Engineer: The target is a LURP-one-related family protein from Promicromonosporaceae.

Target sequence: MHRLFIDQKLWSVRERFTVNDESGRPVYQVEGSLFQIPKQFTIRDVAGRERARVWKQPMSWLARFFVEVEGVQVATIRKELSFLRPRYSIEGPGLSVTGDFWNMSFELHRGASPIGRVDKKWMTVRDRYAVEVDNPDDELVVLGVVLAIDYVKRQEQAAASAG

Starting minibinder: MSKKEKKKVIKDAYDILKDFYDNHGSVEVAGERIKEKVDENEDNEVAQFIFDMVYEAIAVGDEVAMKFLLKKFEKSLKKL

Predicted structure:
């Protein structure tokens, strides 16, 4: 088990995030643009190699994201219709996600086994949140899922501010 | 984001979308106007997402989304 820290930066047309280890060393650079169709984020390692990609289906009834790791689609995340709390489903071999998506406190499973989680309580005065990954082989799919859900949450908060 | 800032952001987003929708405008012109406002609001994540929603509706050509956003912005501007 290890932790990765996503530096929480403002989403913008020139948005880049770093993902750091517990020592503060960069492990990935996430690059995304709000003004792309389809919207997408690339996850690159420190050598600049693209390791994963997350992209959103344009203008779907409910938000749907695809996660590709090393060029292979490994997960589809869909926002479900809900009236009280946000709900998400995930499609992939044995994958599921559960928890409090409003507060970014949720866990990703493969079958009965947890593979990763995010916990808002680690989003403190540092403006970061931590992602715990149980097995390094699942690191990229866990990051992809977290980024997709974070994007939808931020988009919905902005929409609520507008109306 | 202060009430004054919120009003300006929503008004700017509304004006861009309204002009495009009413005048069958060009995506390129609307995009340049959006970029200008995005640059003016570089440190305001809420503004960035508001302009992104406008851009996506325009770029995809989703008339239903555009009407929805126009109504949403109009309601918000009346309250502000």

All structures and binding effects here are computed and would need confirming by experiment.

Does Glu56→Tyr + Lys72→His + Phe73→Ile in the binder strengthen or weaken the complex?

Analyst: It is predicted to weaken it greatly. Glu56 forms a salt bridge with target Lys56, Lys72 hydrogen-bonds to the backbone of target Ala159, and Phe73 rests on target Ala162. The variant has no reliable docking position, so the cause is unclear, though tyrosine cannot supply glutamate's charge.

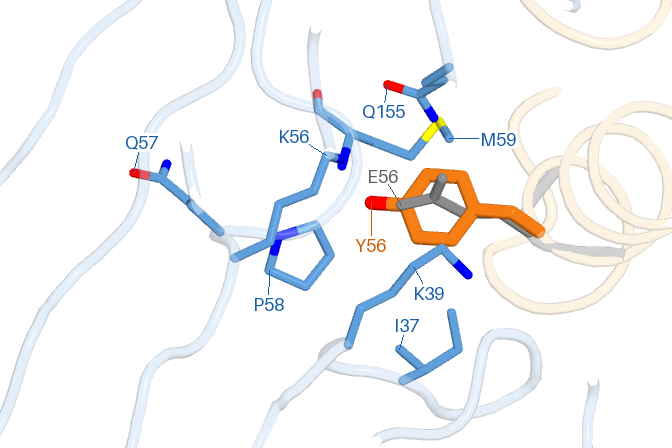
Glu56→Tyr overlaid on the earlier pose near target Ile37, Lys39, Lys56 and Met59, with the old side chain gray, the new orange and the target blue. Only one of the repeated predictions is pictured each time, with dashes for its possible hydrogen bonds; only those that persist from model to model count as bonds in the text.

Engineer: Say whether Lys6→Ser + Asp52→Tyr + Ser76→Met raises binding.

Analyst: It doesn't; predicted binding falls sharply. Asp52 pairs with target Lys39, while Lys6 and Ser76 hydrogen-bond to the target backbone at Ser161 and Ala162. Losing these polar anchors may matter, but the variant's placement is too uncertain to tell.

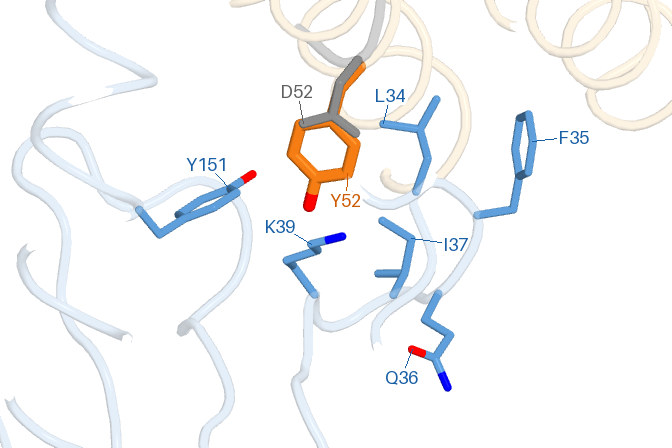
Asp52→Tyr near target Leu34, Phe35 and Lys39.

Engineer: Can I order Met53→His without worrying about losing binding?

Analyst: No, binding is expected to drop. Met53, in binder helix 3, lies against target Ala159. The histidine variant finds no dependable pose; a rigid, polar ring probably suits that small nonpolar patch less than flexible methionine does.

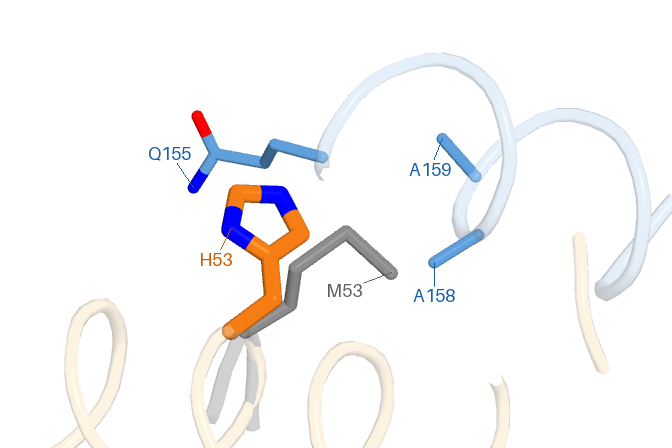
Met53→His near target Gln155, Ala158 and Ala159.

Engineer: With Ile10→Val + Val46→Ile + Gln48→Ile, would you call the binder stronger or weaker?

Analyst: Stronger, by prediction, and this becomes the template for the next round. Ile48 keeps glutamine's contacts with target Trp11 and Ser12 and adds Phe35. Position 46 stays on target Ala158, while Val10 pulls back from target Ala162. Extra hydrophobic contact at 48 could explain the gain, though no swap is isolated.

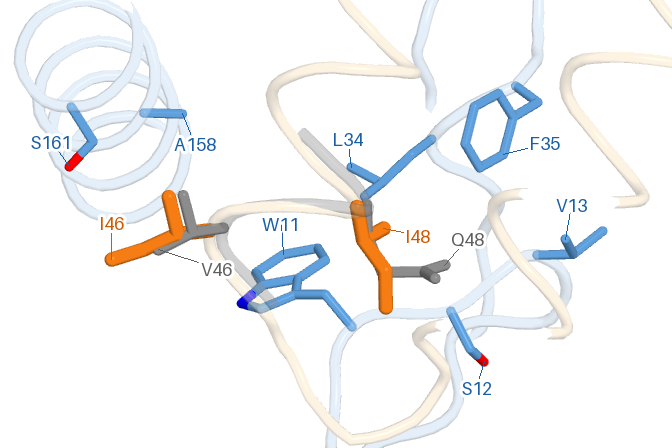
Gln48→Ile and Val46→Ile near target Trp11, Ser12, Phe35 and Ala158.

Engineer: After Glu42→Met + Glu45→Phe + Asp62→Ser, does it bind more or less avidly?

Analyst: Less avidly in the model. Phe45 lies against target Arg154 and Gln157 but gives up glutamate's salt bridges to Arg128 and Arg154 and its hydrogen bond to Trp11. That lost charge is a plausible cause. Position 42 remains peripheral, and Ser62 loosens the contact with target Met59.

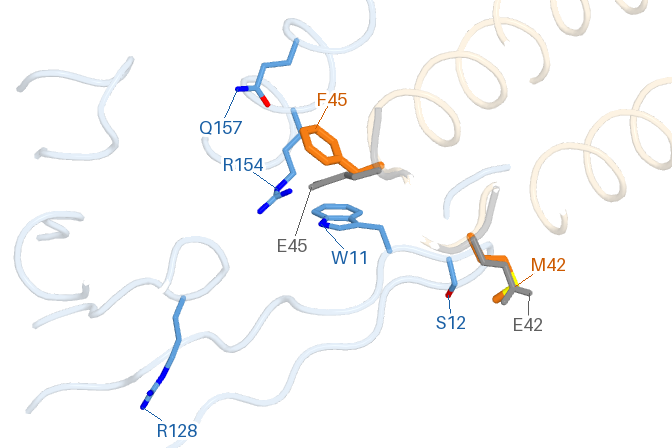
Glu45→Phe and Glu42→Met near target Trp11, Ser12, Arg128 and Arg154.

Engineer: Does Val38→Ala strengthen or weaken the complex?

Analyst: It strengthens the predicted complex, so Ala38 joins the template. This helix 2 position loses target Val13 but keeps Phe35. Binder Lys35, Tyr55 and Glu56 now reach target Phe35, Gln36 and Met59, respectively, suggesting that the smaller side chain lets the helices settle closer.

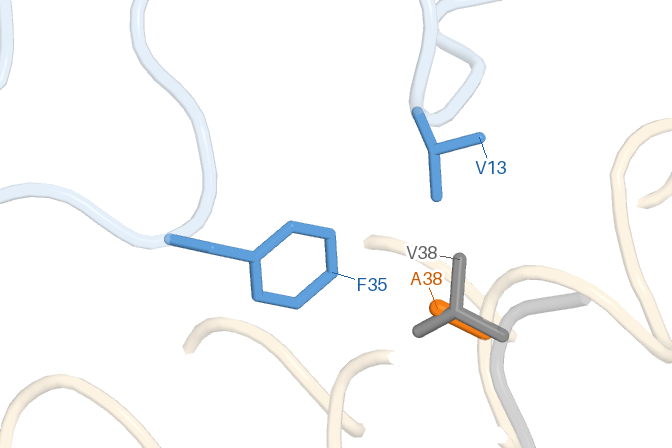
Val38→Ala near target Val13 and Phe35.

Engineer: Say whether Asp39→Pro + Glu42→Lys + Lys72→Ala raises binding.

Analyst: It doesn't; it lowers predicted binding. Ala72 loses lysine's hydrogen bond to the backbone of target Ala159 and only grazes Ala162 and Gly163. Positions 39 and 42 make little contact either way, but proline could distort helix 2. Binder Glu45 also loses its bridge to target Arg128.

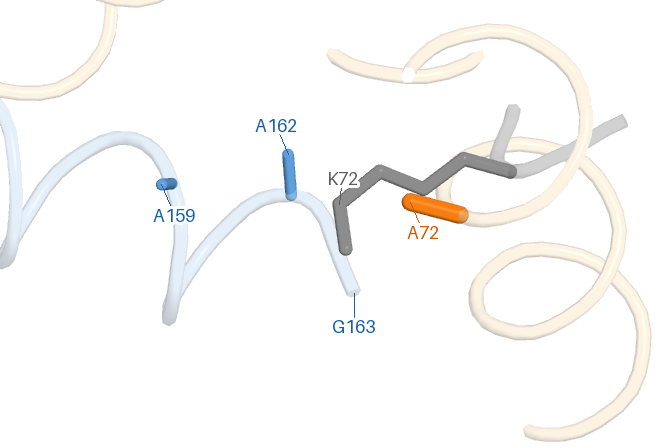
Lys72→Ala near target Ala159, Ala162 and Gly163.

Engineer: Can I order Val60→Leu without losing binding?

Analyst: Yes, binding is predicted to improve, and the template takes Leu60. Valine, late in helix 3, contacts target Ile37 and Met59. Leucine keeps both and extends to Pro58, probably covering this nonpolar loop surface more fully.

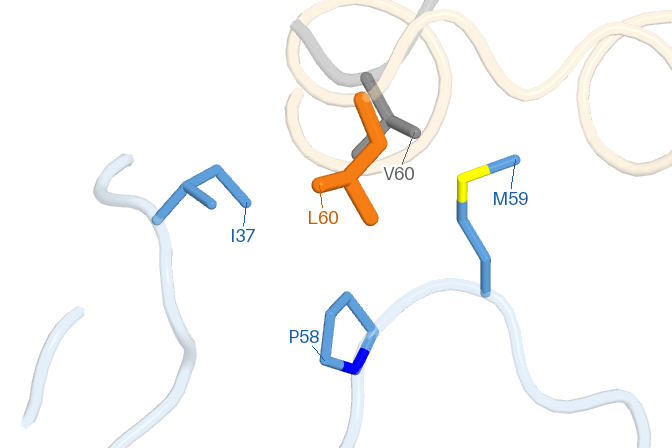
Val60→Leu near target Ile37, Pro58 and Met59.

Engineer: Would Ile46→Val + Phe49→Leu + Phe51→Ile make a stronger or weaker binder?

Analyst: Weaker, the model suggests. Phe49 spans target Trp11, Tyr151, Arg154 and Gln155, whereas leucine meets only Arg154 and Ala158, with no polar group to compensate. Positions 46 and 51 keep target Ala158 and Phe35, though binder Lys35 leaves Phe35. Shrinking these side chains together may loosen the fit.

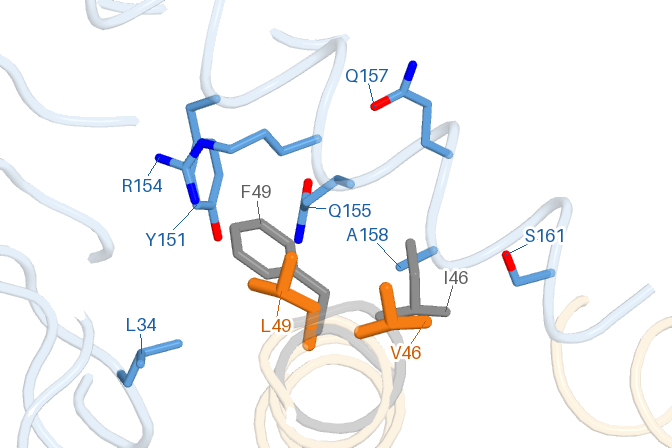
Phe49→Leu and Ile46→Val near target Tyr151, Arg154, Gln155 and Ala158.

Engineer: After Lys6→Gln, is binding more or less avid?

Analyst: Less avid, as modelled. Both side chains hydrogen-bond from helix 1 to the backbone of target Ser161. Elsewhere, binder Ser76 leaves target Gly163 and Glu45 lies closer against target Arg154. These small shifts don't explain the drop.

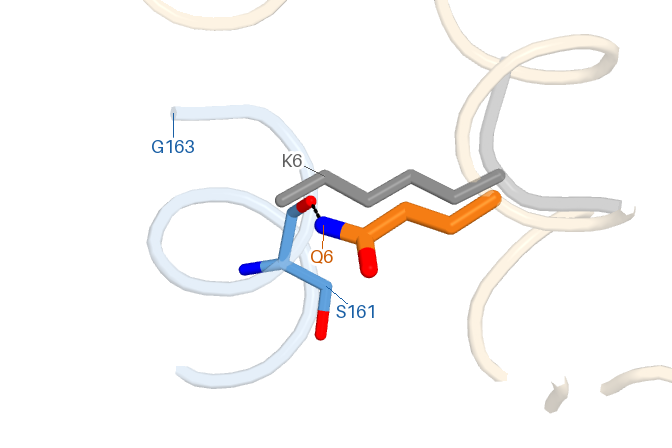
Lys6→Gln near target Ser161 and Gly163.

Engineer: Does Lys35→Trp + Glu45→Leu + Asp52→Ile strengthen or weaken the complex?

Analyst: It weakens the predicted complex substantially. Trp35 keeps target Phe35 and adds Val13, but Leu45 forfeits the salt bridge to target Arg154. Ile52 stays beside target Leu34 and Phe35 while losing both the Lys39 bridge and a hydrogen bond to Phe35's backbone. Greasy contact apparently cannot replace those polar links.

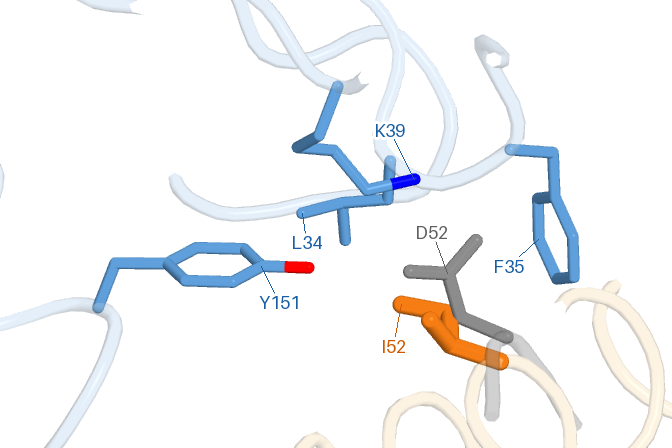
Asp52→Ile near target Leu34, Phe35 and Lys39.

Engineer: Say whether Glu42→Asp + Tyr55→Leu + Phe73→Leu raises binding.

Analyst: It doesn't; the prediction is much worse. Asp42 gains a hydrogen bond to the backbone of target Val13. However, Leu55 loses target Gln36, Leu73 hardly reaches target Ala162, and binder Asp52 loses its hydrogen bond to target Phe35. The aromatic rings may provide reach that leucine lacks.

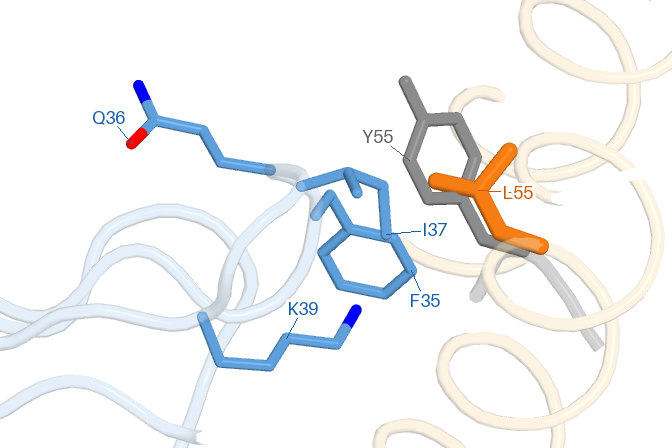
Tyr55→Leu near target Phe35, Gln36 and Ile37.

Engineer: Can I order Glu45→Asp + Phe49→Lys + Ser76→Arg without losing binding?

Analyst: Yes, modelled binding improves, and all three enter the template. Asp45 keeps the bridge to target Arg154 and adds contact with Ser12. Lys49 gives up target Trp11 and Tyr151 but pairs with Glu15, its long chain lying along Arg154, Gln155 and Ala158. It may also offset the repulsion from binder Asp52, now near target Glu15. Where Ser76 hydrogen-bonded to target Ala162, arginine bonds to the backbone of Ala160, Ser161 and Gly163, as suits a positive group at a helix's C-terminal end. The credit can't be divided.

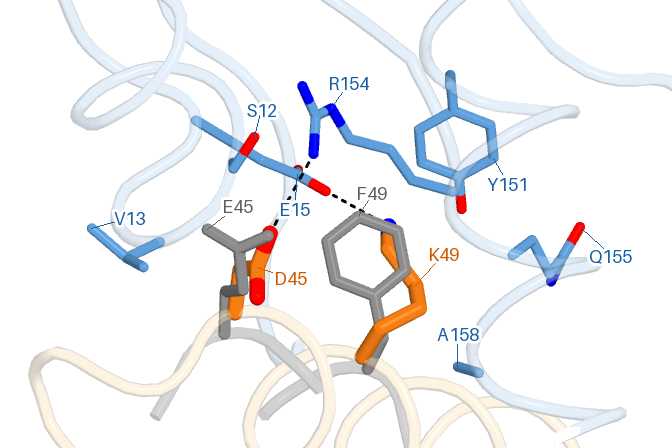
Phe49→Lys and Glu45→Asp near target Ser12, Glu15, Arg154 and Gln155.

Engineer: Would you call the result of Glu5→Ile + Lys7→Arg + Asp62→Ser stronger or weaker?

Analyst: Far weaker in the prediction. Ile5 newly touches target Ser161, position 7 stays off the interface, and Ser62 lets go of target Met59. Asp62→Ser also featured in an earlier losing round, but is never isolated, and the contacts don't account for so large a fall.

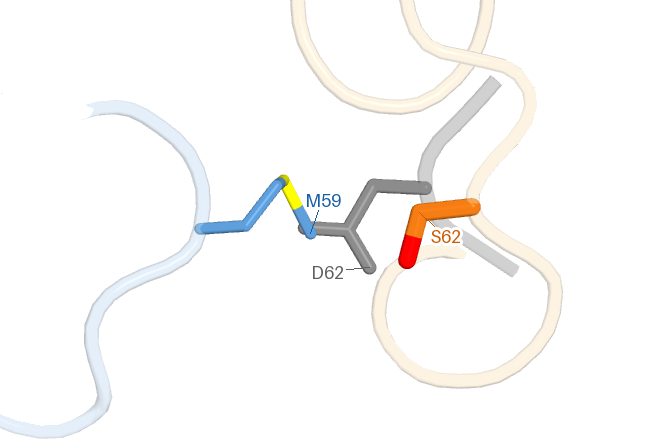
Asp62→Ser near target Met59.

Engineer: After Ile48→Phe, does it bind more or less avidly?

Analyst: Less avidly, the model indicates. Ile48 now sits against target Leu34. Phenylalanine adds Phe35, but the backbone of binder Asp43 loses its hydrogen bond to target Lys9. The bulkier ring may nudge that nearby loop out of place.

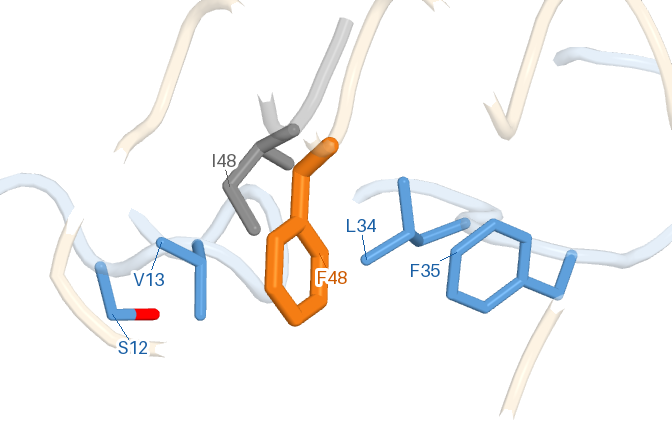
Ile48→Phe near target Val13, Leu34 and Phe35.

Engineer: Does Asp43→Met strengthen or weaken the complex?

Analyst: Neither, by prediction, so the template keeps Asp43. The hydrogen bond to target Lys9 comes from the binder's backbone and survives the swap. Methionine adds side-chain contact with target Lys9 and Val13 without evident benefit.

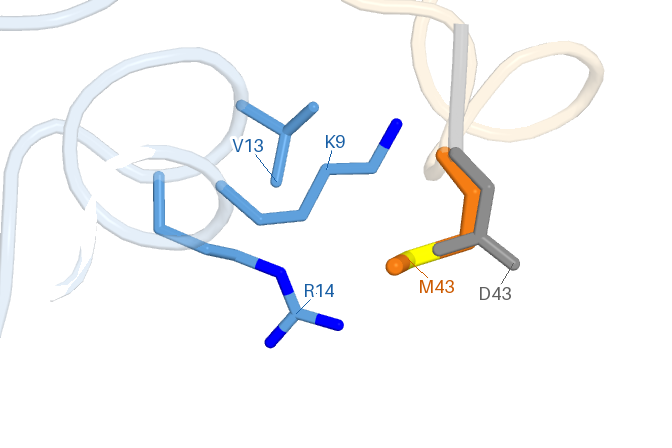
Asp43→Met near target Lys9, Val13 and Arg14.

Engineer: Say whether Lys6→Gln + Asp12→Asn + Lys72→Ser raises binding.

Analyst: It doesn't; predicted binding is flat and the template stands. Gln6 hydrogen-bonds to target Ser161, which lysine now only skims, and position 12 stays clear of the target. Ser72 loses target Ala159. The effects may cancel, or Arg76 may now secure this region well enough.

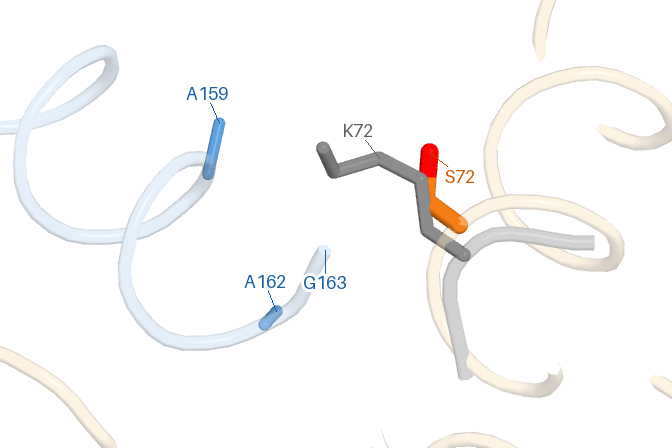
Lys72→Ser near target Ala159, Ala162 and Gly163.

Engineer: Can I order Asp45→Glu + Glu56→Ser + Ala59→Val without losing binding?

Analyst: No, the model expects a drop. Position 45 keeps target Ser12 and Arg154, and 59 keeps target Ile37. Ser56 loses the salt bridge to target Lys56 and most contact with Lys39, making it the likeliest cause, although binder Leu60 also slips off target Pro58.

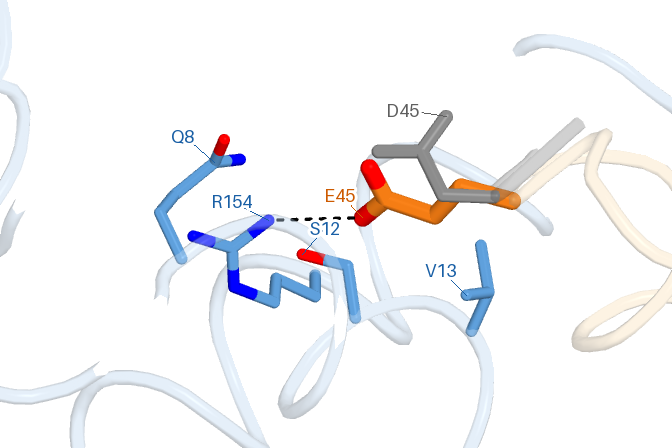
Asp45→Glu near target Ser12, Val13 and Arg154.

Engineer: Which design comes out best?

Analyst: The template carrying Ile10→Val + Val38→Ala + Glu45→Asp + Val46→Ile + Gln48→Ile + Phe49→Lys + Val60→Leu + Ser76→Arg. Its interface is confidently modelled, and its predicted binding is far better than the starting design's.

Final sequence: MSKKEKKKVVKDAYDILKDFYDNHGSVEVAGERIKEKADENEDNDIAIKIFDMVYEAIALGDEVAMKFLLKKFEKRLKKL

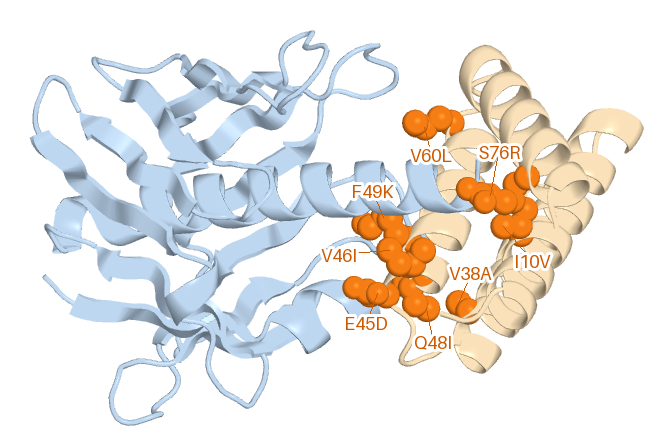
The final complex, with the target pale blue, the binder pale orange and side chains that differ from the start as orange spheres.

Engineer: What does this target want from a binder?

Analyst: The predictions favor matched charges along binder helix 3: acids at 45, 52 and 56 facing target Arg154, Lys39 and Lys56, and lysine at 49 facing target Glu15. Every round removing one of those acids fares worse, though always alongside other swaps.

They also favor well-sized nonpolar groups. Around target Leu34 and Phe35, that means small Ala38, Ile48, and the rings of Phe51 and Tyr55. Leu60 covers target Ile37 and Pro58. Ile46, Met53 and Phe73 line the target's last helix, whose end Arg76 caps.

They argue against trading salt bridges for hydrophobic bulk, trimming aromatics to leucine, or placing histidine at 53 or phenylalanine at 48, and they suggest caution about replacing Asp62.